A binder for this site on Shewanella glutamyl-tRNA reductase has to reconcile two kinds of chemistry. The helical surface offers a nonpolar patch of alanine, isoleucine and tryptophan, but acidic, basic and amide side chains lie close around it. Covering the patch is generally favorable, whereas taking water from its polar neighbors is costly unless they receive new partners.

The target sequence is: MNSKRSNEAVHDGSDLWLINEAIDLCQAGQLFYSQATKGAIDYNIKRIFGHMAEVRKGMLSRLTALFKQVEPRYPRVVESIGHLTPPLSPYYAEAEKAMAQNRMTKAIKVLIAAEQYVLSRLKLAAKRANSQRVTRQLAEGIAWLQISCDSMKNLPLNE

The starting design, a minibinder of 63 residues, is: SDPRLDAILKKFDTDPEEAYKELLALRDEAIKKGDKELAFDSKKKLYYYKYYYPDLGFPDVEQ

This is the structural model for those sequences.
């Protein structure tokens, strides 16, 4: 038996915190991968980075829609969330540095760690969410991100 | 699009533990037959349902 509430609507203000964290994580990655795919020369790396960016774009669209649908019901929670821009992930900054130094193997290893961190946060959010509708959106994003992460782990790297 | 996959996905509404077991078997069959599209679609759905029902303790999906 699913212990979550109805999957027709988001009914719990605490889910806004989970949605906001997911949005923040996706925004950081979407910014990084959309730029990184343009600079990648290796076809397989370029394709994987593009998929990472596209998955996040889709997740952001759906998560933002959920947030806006629910936020009018919980103005105190929205006010408490308190920030408008996600913090820059240390992982993506380190990967950018490695790529600037032409150290793609190091960059990919850092990015795998970054994606494992992102996935761990999303998986925890899916477990904690009270609305099945929120859990569904997180699970769909997790599935695509995990597939992309598996592909990145399987890259034949020169090192 | 695959009728067997579609039937399994509908079963998640009523018996998610049996559906997950059947989905694992379908993925394994698709891999053995070299049906790359069905194997990919099945793997993606295994990841999805593992976290759609996070409290059911579904086994991990390996590559």
């Amino acid at each position: 038996m699913n212990s979550k509430r109805s999957n027709e609507a988001v009914h719990d203000g605490s889910d806004l915190w989970l949605i906001n964290e997911a949005i923040d994580l996706c925004q950081a990655g979407q910014l990084f991968y959309s730029q990184a795919t343009k600079g990648a020369i290796d076809y397989n790396i370029k394709r994987i980075f593009g998929h990472m960016a596209e998955v996040r774009k889709g997740m952001l669209s759906r998560l933002t829609a959920l947030f806006k649908q629910v936020e009018p019901r919980y103005p105190r929670v929205v006010e408490s969330i308190g920030h408008l821009t996600p913090p820059l992930s240390p992982y993506y900054a380190e990967a950018e540095k490695a790529m600037a130094q032409n150290r793609m193997t190091k960059a990919i290893k850092v990015l795998i760690a970054a994606e494992q961190y992102v996935l761990s946060r999303l998986k925890l959010a899916a477990k904690r969410a009270n609305s099945q509708r929120v859990t569904r959106q997180l699970a769909e994003g997790i599935a695509w991100l995990q597939i992309s992460c598996d592909s990145m782990k399987n890259l034949p790297l020169n090192e | 699009s695959d009728p067997r996959l579609d039937a399994i996905l509908k079963k998640f509404d009523t018996d998610p533990e049996e559906a997950y077991k059947e989905l694992l078997a379908l993925r394994d069959e698709a891999i053995k037959k070299g049906d790359k599209e069905l194997a990919f679609d099945s793997k993606k759905k295994l990841y999805y349902y593992k976290y759609y029902y996070p409290d059911l303790g579904f086994p991990d999906v390996e590559q």

The binder presents its third helix to the target, mainly to the stretch from target K123 to D150. All structures and binding outcomes here are predicted rather than measured. Each variant is built on the best design so far, the incumbent, and compared with it.

When introduced into the starting binder, Y48D is predicted to impair binding severely. Y48, on the third helix, lies against target A139 and E140, and with aspartate there the binder has no reliable modelled position. The replacement probably both removes a broad packing surface and brings a negative charge up to the target's glutamate.

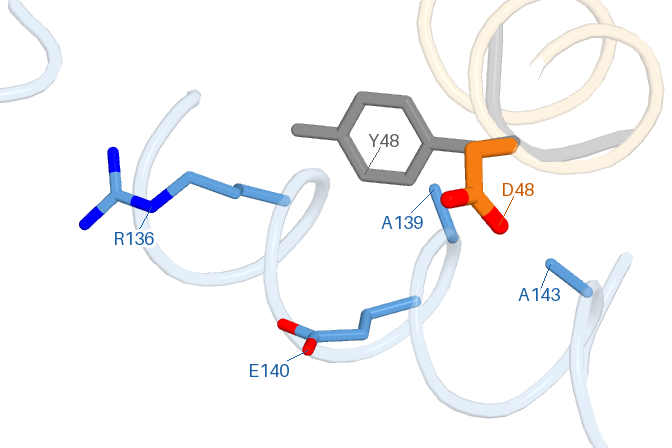
Y48D is laid onto the earlier pose, with the old side chain gray, the new one orange, and target R136, A139, E140 and A143 blue. Only one of the repeated predictions is pictured each time, with dashes for its possible hydrogen bonds; only those that persist from model to model count as bonds in the text.

Y51F+D55G is likely to be highly detrimental to binding. Binder Y51 rests on target K123, A139 and I142, while the loop residue D55 only grazes target S3. The variant yields no dependable complex, so the loss cannot be assigned to either the missing hydroxyl or the more flexible, less acidic loop.

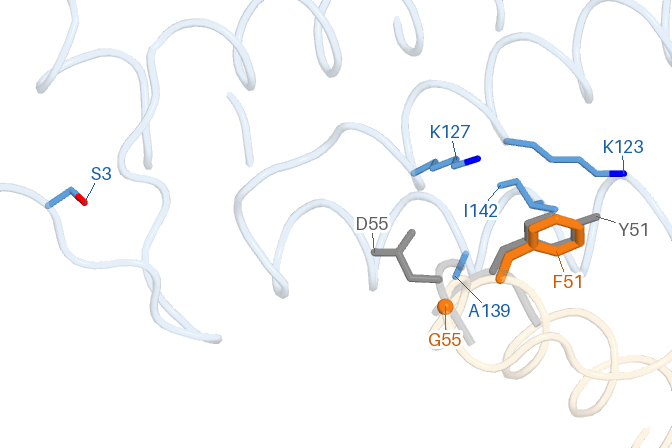
Y51F+D55G is shown with target S3, K123, K127, A139 and I142.

With Y48E, the binder is expected to bind much less tightly. Again no convincing arrangement replaces the tyrosine's packing on target A139 and E140. Glutamate reaches farther than aspartate, but the extra length apparently makes up for neither the lost ring nor the added charge.

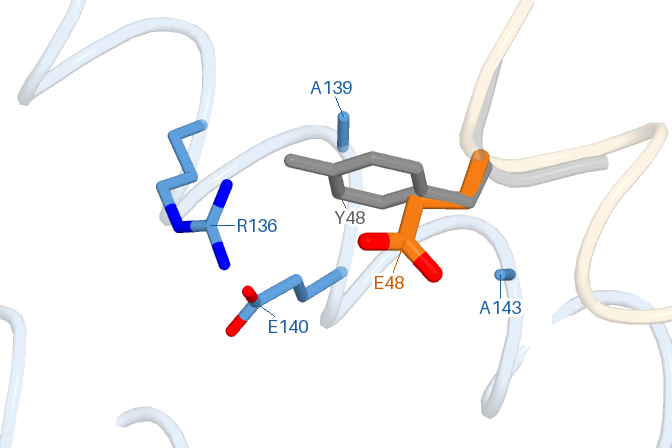
Y48E is shown with target R136, A139, E140 and A143.

If P54A is engineered into the binder, the target is predicted to find it a tighter partner. In the loop after the third helix, proline touches target K4, A126 and K127, whereas alanine keeps only K127. Nearby, binder Y52 exchanges a backbone hydrogen bond to target Q132 for a side-chain one, and binder Y51 leaves target A139. Removing proline's constraint may let the end of the helix settle more comfortably. P54A is carried forward.

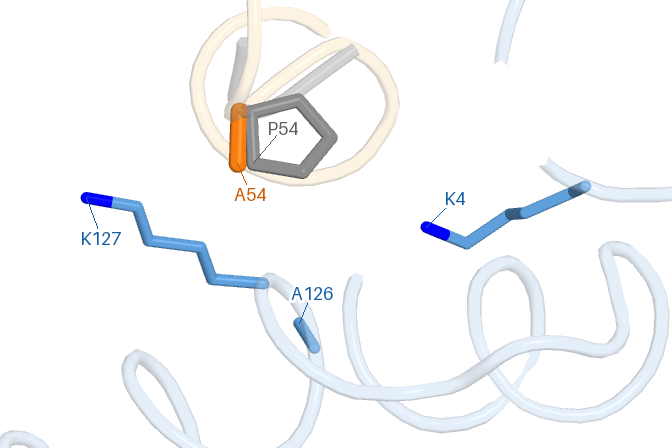
P54A is shown with target K4, A126 and K127.

The K44R variant is modelled to engage the target about as strongly as the incumbent does. On the third helix, lysine lies against target W144; arginine keeps that contact, reaches target I147 and forms a salt bridge with target E140. An exposed ion pair may barely repay the water it displaces, which could explain the lack of gain. The incumbent keeps its lysine.

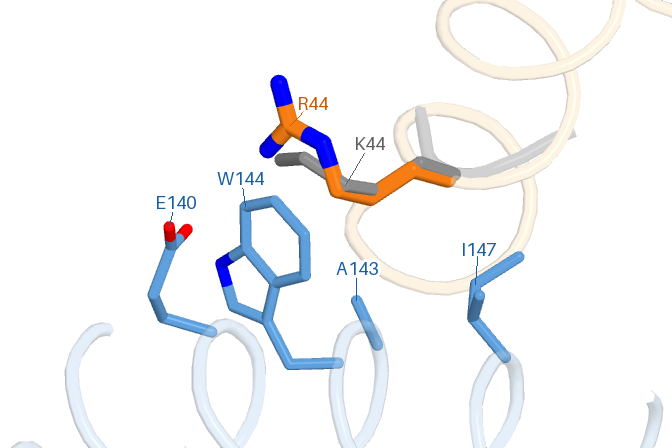
K44R is shown with target E140, A143, W144 and I147.

Introducing Y48I greatly impairs predicted binding. The incumbent's tyrosine spans target R136, A139 and E140, but the isoleucine variant cannot be placed with confidence. Since isoleucine is uncharged, repulsion cannot be the whole explanation at this position. The reach and flat shape of tyrosine seem to matter.

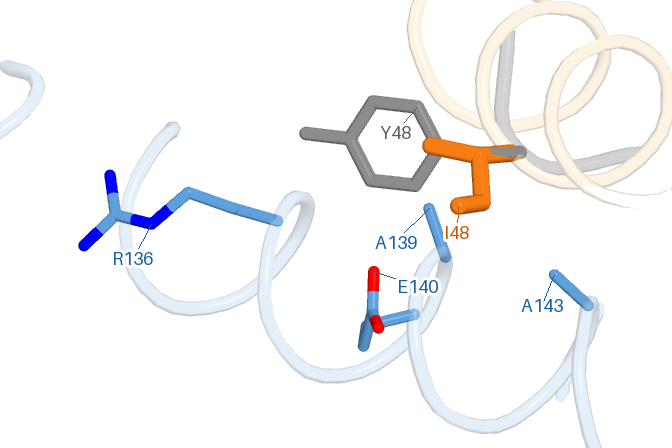
Y48I is laid onto the earlier pose beside target R136, A139, E140 and A143.

Relative to the incumbent, Y52R is likely to be very harmful to binding. At the end of the third helix, Y52 hydrogen bonds to target Q132 and leans on T135 and R136. Arginine touches only Q132, perhaps because the target's R136 repels it. The binder shifts, making new contacts with target A139, E140 and A143, but binder K43 loses target I147 and its salt bridge to D150, and binder K44 leaves target W144.

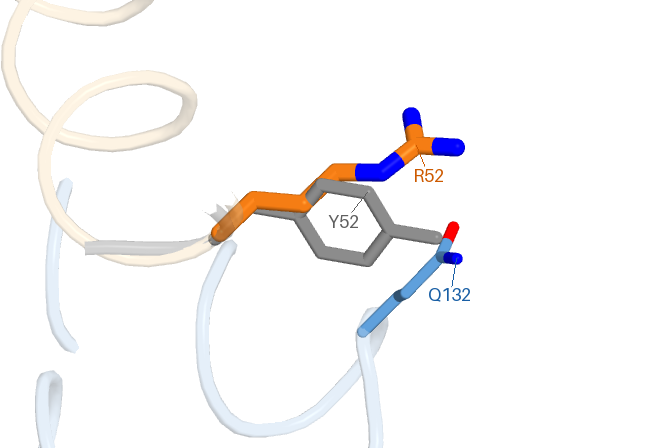
Y52R is shown with target Q132, the old binder laid onto the new pose.

With Y47H, binding is expected to be far weaker. From the middle of the interface helix, Y47 covers target A143, Q146 and I147 and hydrogen bonds to D150. Histidine retains A143 and Q146 alone, and binder F40 loses contact with target W144. The smaller, more polar ring appears unable to serve both the nonpolar patch and the acid beside it.

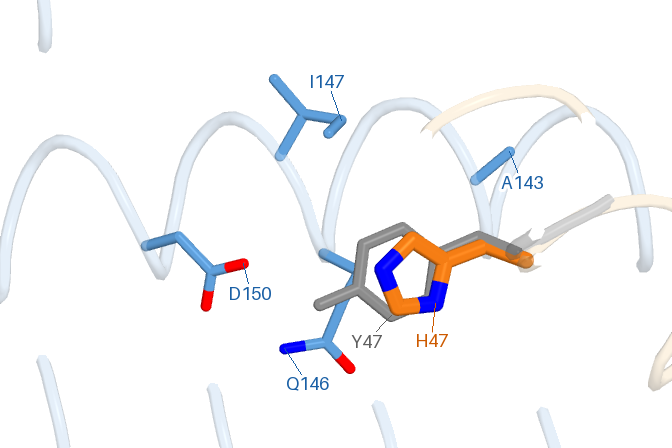
Y47H is shown with target A143, Q146, I147 and D150.

If Y52S is built in, the target should find the binder a looser partner, according to the prediction. Serine merely brushes target T135 and A139, giving up the hydrogen bond to Q132 and the packing on R136. Binder Y51 regains target A139, but binder Y48 loses target R136. A hydroxyl on so short a side chain seems a poor substitute for one carried on a ring.

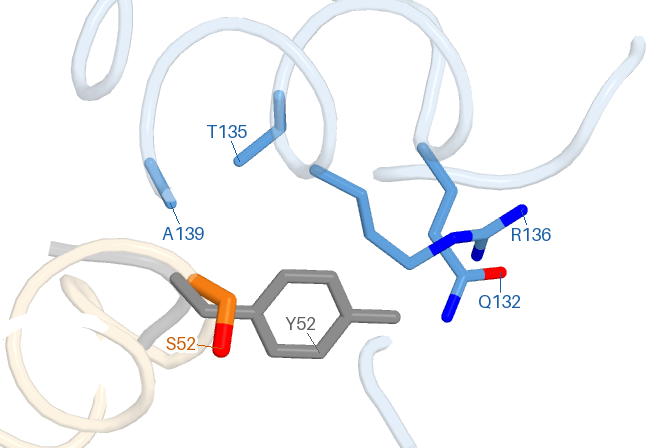
Y52S is shown with target Q132, T135, R136 and A139.

The Y53L variant is computed to engage the target far less strongly than the incumbent. This loop tyrosine hardly meets target N2, and leucine actually makes firmer contact with it, so the contacts do not explain the result. A role for Y53 in supporting the binder's own structure is one possibility.

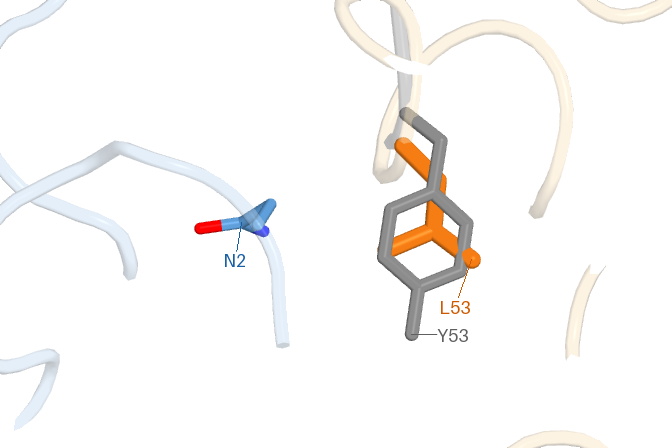
Y53L is shown with target N2.

When placed in the incumbent, Y47L is predicted to impair binding. Leucine preserves the packing on target A143, Q146 and I147 but cannot hydrogen bond to D150. Binder K43 also loses target I147, while binder Y51 gains target A139. The penalty is milder than with histidine, suggesting that nonpolar coverage and the hydrogen bond each contribute.

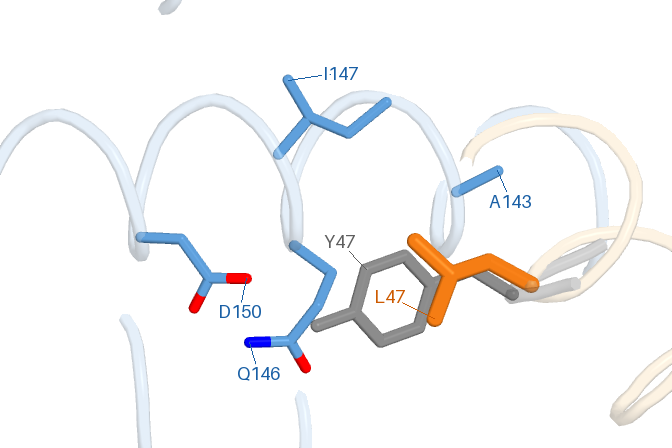
Y47L is shown with target A143, Q146, I147 and D150.

Y52Q is likely to be detrimental to binding. Glutamine stays against target R136 but loses T135 and the hydrogen bond to Q132. A new salt bridge from binder D55 to target R5 and renewed contact between binder Y51 and target A139 do not compensate. As with serine and arginine, polar groups without the ring appear insufficient.

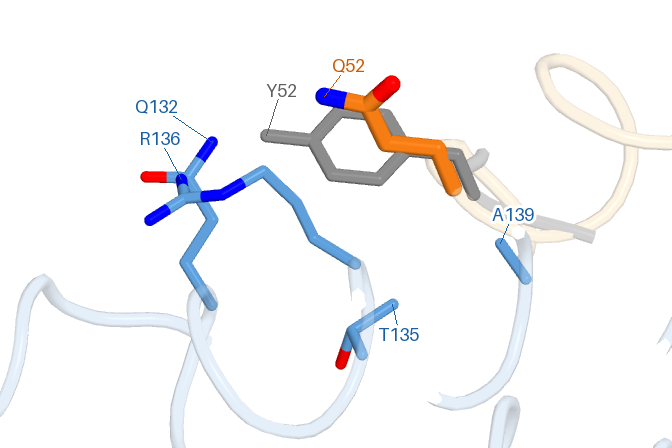
Y52Q is shown with target Q132, T135, R136 and A139.

With D28K+K44R, the binder is expected to bind more tightly. Position 28, on the second helix, has no lasting contact with the target before or after. R44 adds target I147 to the existing contact with W144, and binder E62 no longer sits near the like-charged target D150. Because K44R alone is predicted to be neutral, the gain presumably needs D28K, by itself or together with the arginine, perhaps through a better distribution of charge. Both replacements join P54A in the incumbent.

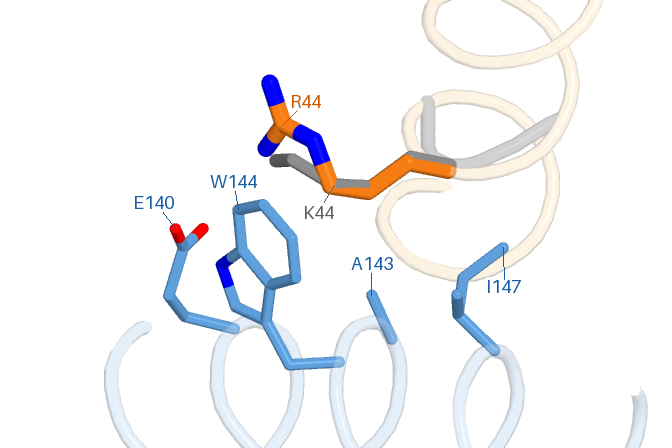
K44R is shown with target E140, A143, W144 and I147.

Engineering Y47P into this binder is predicted to make it a much looser partner. Tyrosine's packing on target A143, Q146 and I147 and its hydrogen bond to D150 give way to no trustworthy complex at all. Proline also lacks a backbone amide hydrogen and probably distorts the helix that carries the interface.

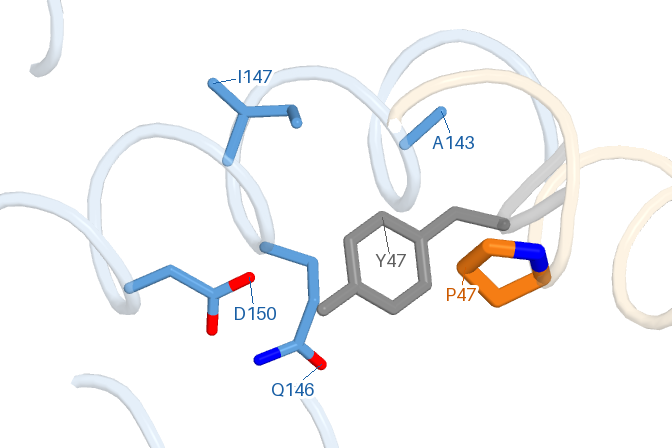
Y47P is laid onto the earlier pose beside target A143, Q146, I147 and D150.

The K45Q variant is modelled to hold the target about as strongly as the incumbent. Although position 45 belongs to the interface helix, neither lysine nor glutamine makes steady contact with the target, so its charge seems to matter little. The replacement is not kept.

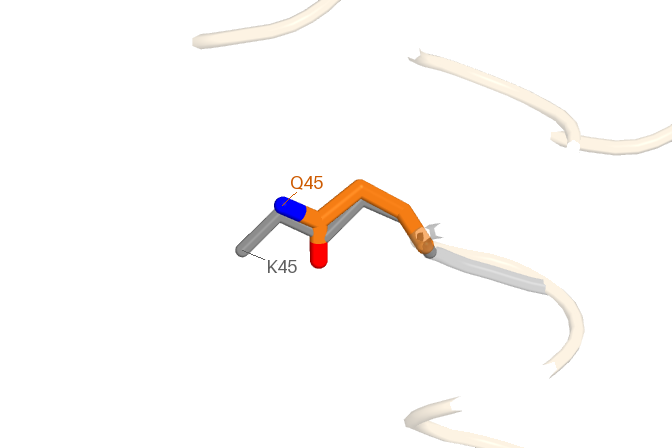
K45Q is shown with no target residue close enough to be drawn.

Introducing L24Q improves predicted binding. Neither residue at this second-helix position engages the target consistently, so the contacts offer no explanation. Exchanging a nonpolar side chain for an amide might alter how the binder's helices sit together. L24Q is carried forward.

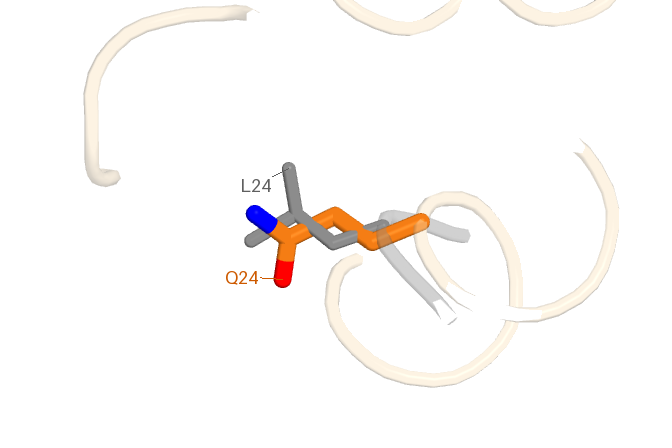
L24Q is shown with no target residue near enough to appear.

Y47H+Y48H is likely to be strongly detrimental relative to the new incumbent. Binder H47 keeps target A143 and Q146 but loses I147 and D150, while binder H48 gives up target R136 and gains hydrogen bonding to E140. Binder R44 picks up target A143 and a salt bridge to E140, and binder Y51 loses a hydrogen bond that the incumbent makes to target K123. Y47H is already very damaging alone, so the share due to Y48H is unclear.

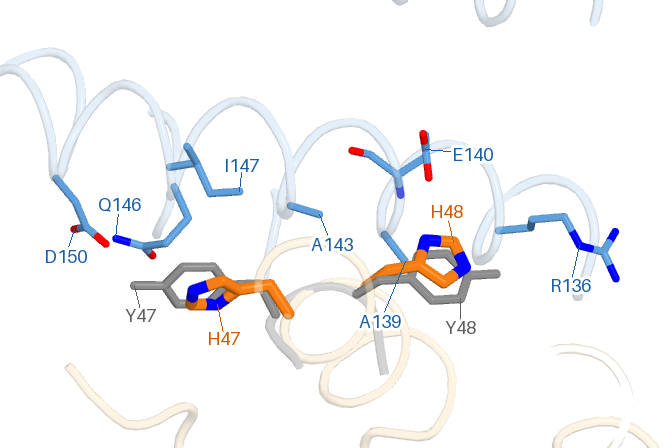
Y47H+Y48H is shown with target R136, A139, E140, A143, Q146, I147 and D150.

With Y48R+Y51H, the binder is expected to bind far less tightly. In the incumbent, Y48 covers target R136, A139 and E140, and Y51 engages target K123 and I142. The variant moves to another surface, where R48 pairs with target D24 and touches L84, and H51 lies among target W17, Y74, V78 and I81, hydrogen bonding to Y74. These new contacts probably reflect a lost fit at the original site, for which neither replacement can be blamed alone.

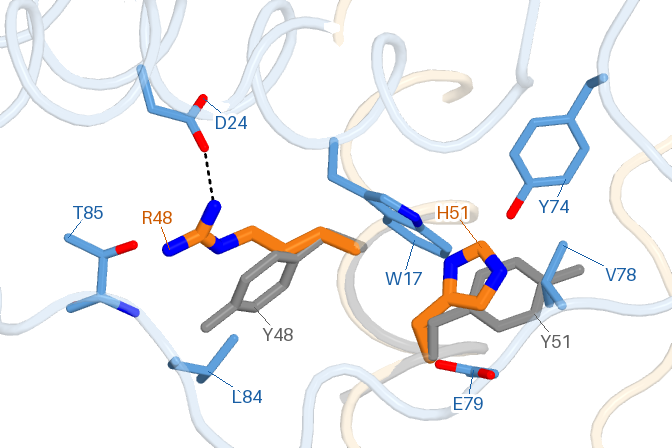
Y48R+Y51H is shown with target W17, D24, Y74, V78, E79, L84 and T85, the old binder laid onto the new pose.

The best design of the series is therefore L24Q+D28K+K44R+P54A. It has a confidently modelled interface and is predicted to bind far better than the starting design.

Its sequence is: SDPRLDAILKKFDTDPEEAYKELQALRKEAIKKGDKELAFDSKRKLYYYKYYYADLGFPDVEQ

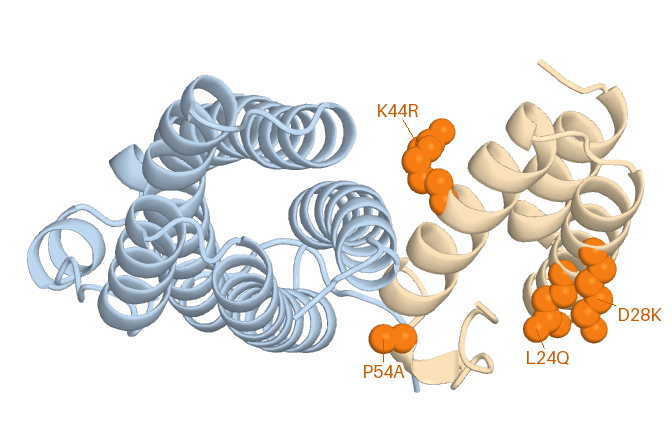
The whole final complex is shown with the target pale blue, the binder pale orange, and the side chains that differ from the start as orange spheres.

For this target, the predictions favor an intact helix bearing tyrosines, whose rings cover nonpolar surface while their hydroxyls suit the polar surroundings. Binder Y47 covers target A143, Q146 and I147 and hydrogen bonds to D150. Binder Y48 lies across target R136, A139 and E140, and binder Y52 rests on target T135 and R136. Every replacement tried at these positions lowers predicted binding. Binder Y51, which meets target K123 and I142, also seems worth keeping, although it is changed only alongside other residues.

At the other end of the helix, the favored design sets aromatic F40 and long-chained R44 against target W144 and I147, with lysine scoring about as well at position 44 in the direct comparison. Binder K43 supplies a positive partner for target D150. Outside this core, the predictions favor alanine over proline at binder position 54, glutamine at 24, and lysine at 28 in the company of R44. They disfavor acidic residues or isoleucine at 48, histidine, leucine or proline at 47, nonaromatic polar residues at 52, and leucine at 53. A new salt bridge or hydrogen bond elsewhere is not predicted to repay the loss of a well-seated tyrosine.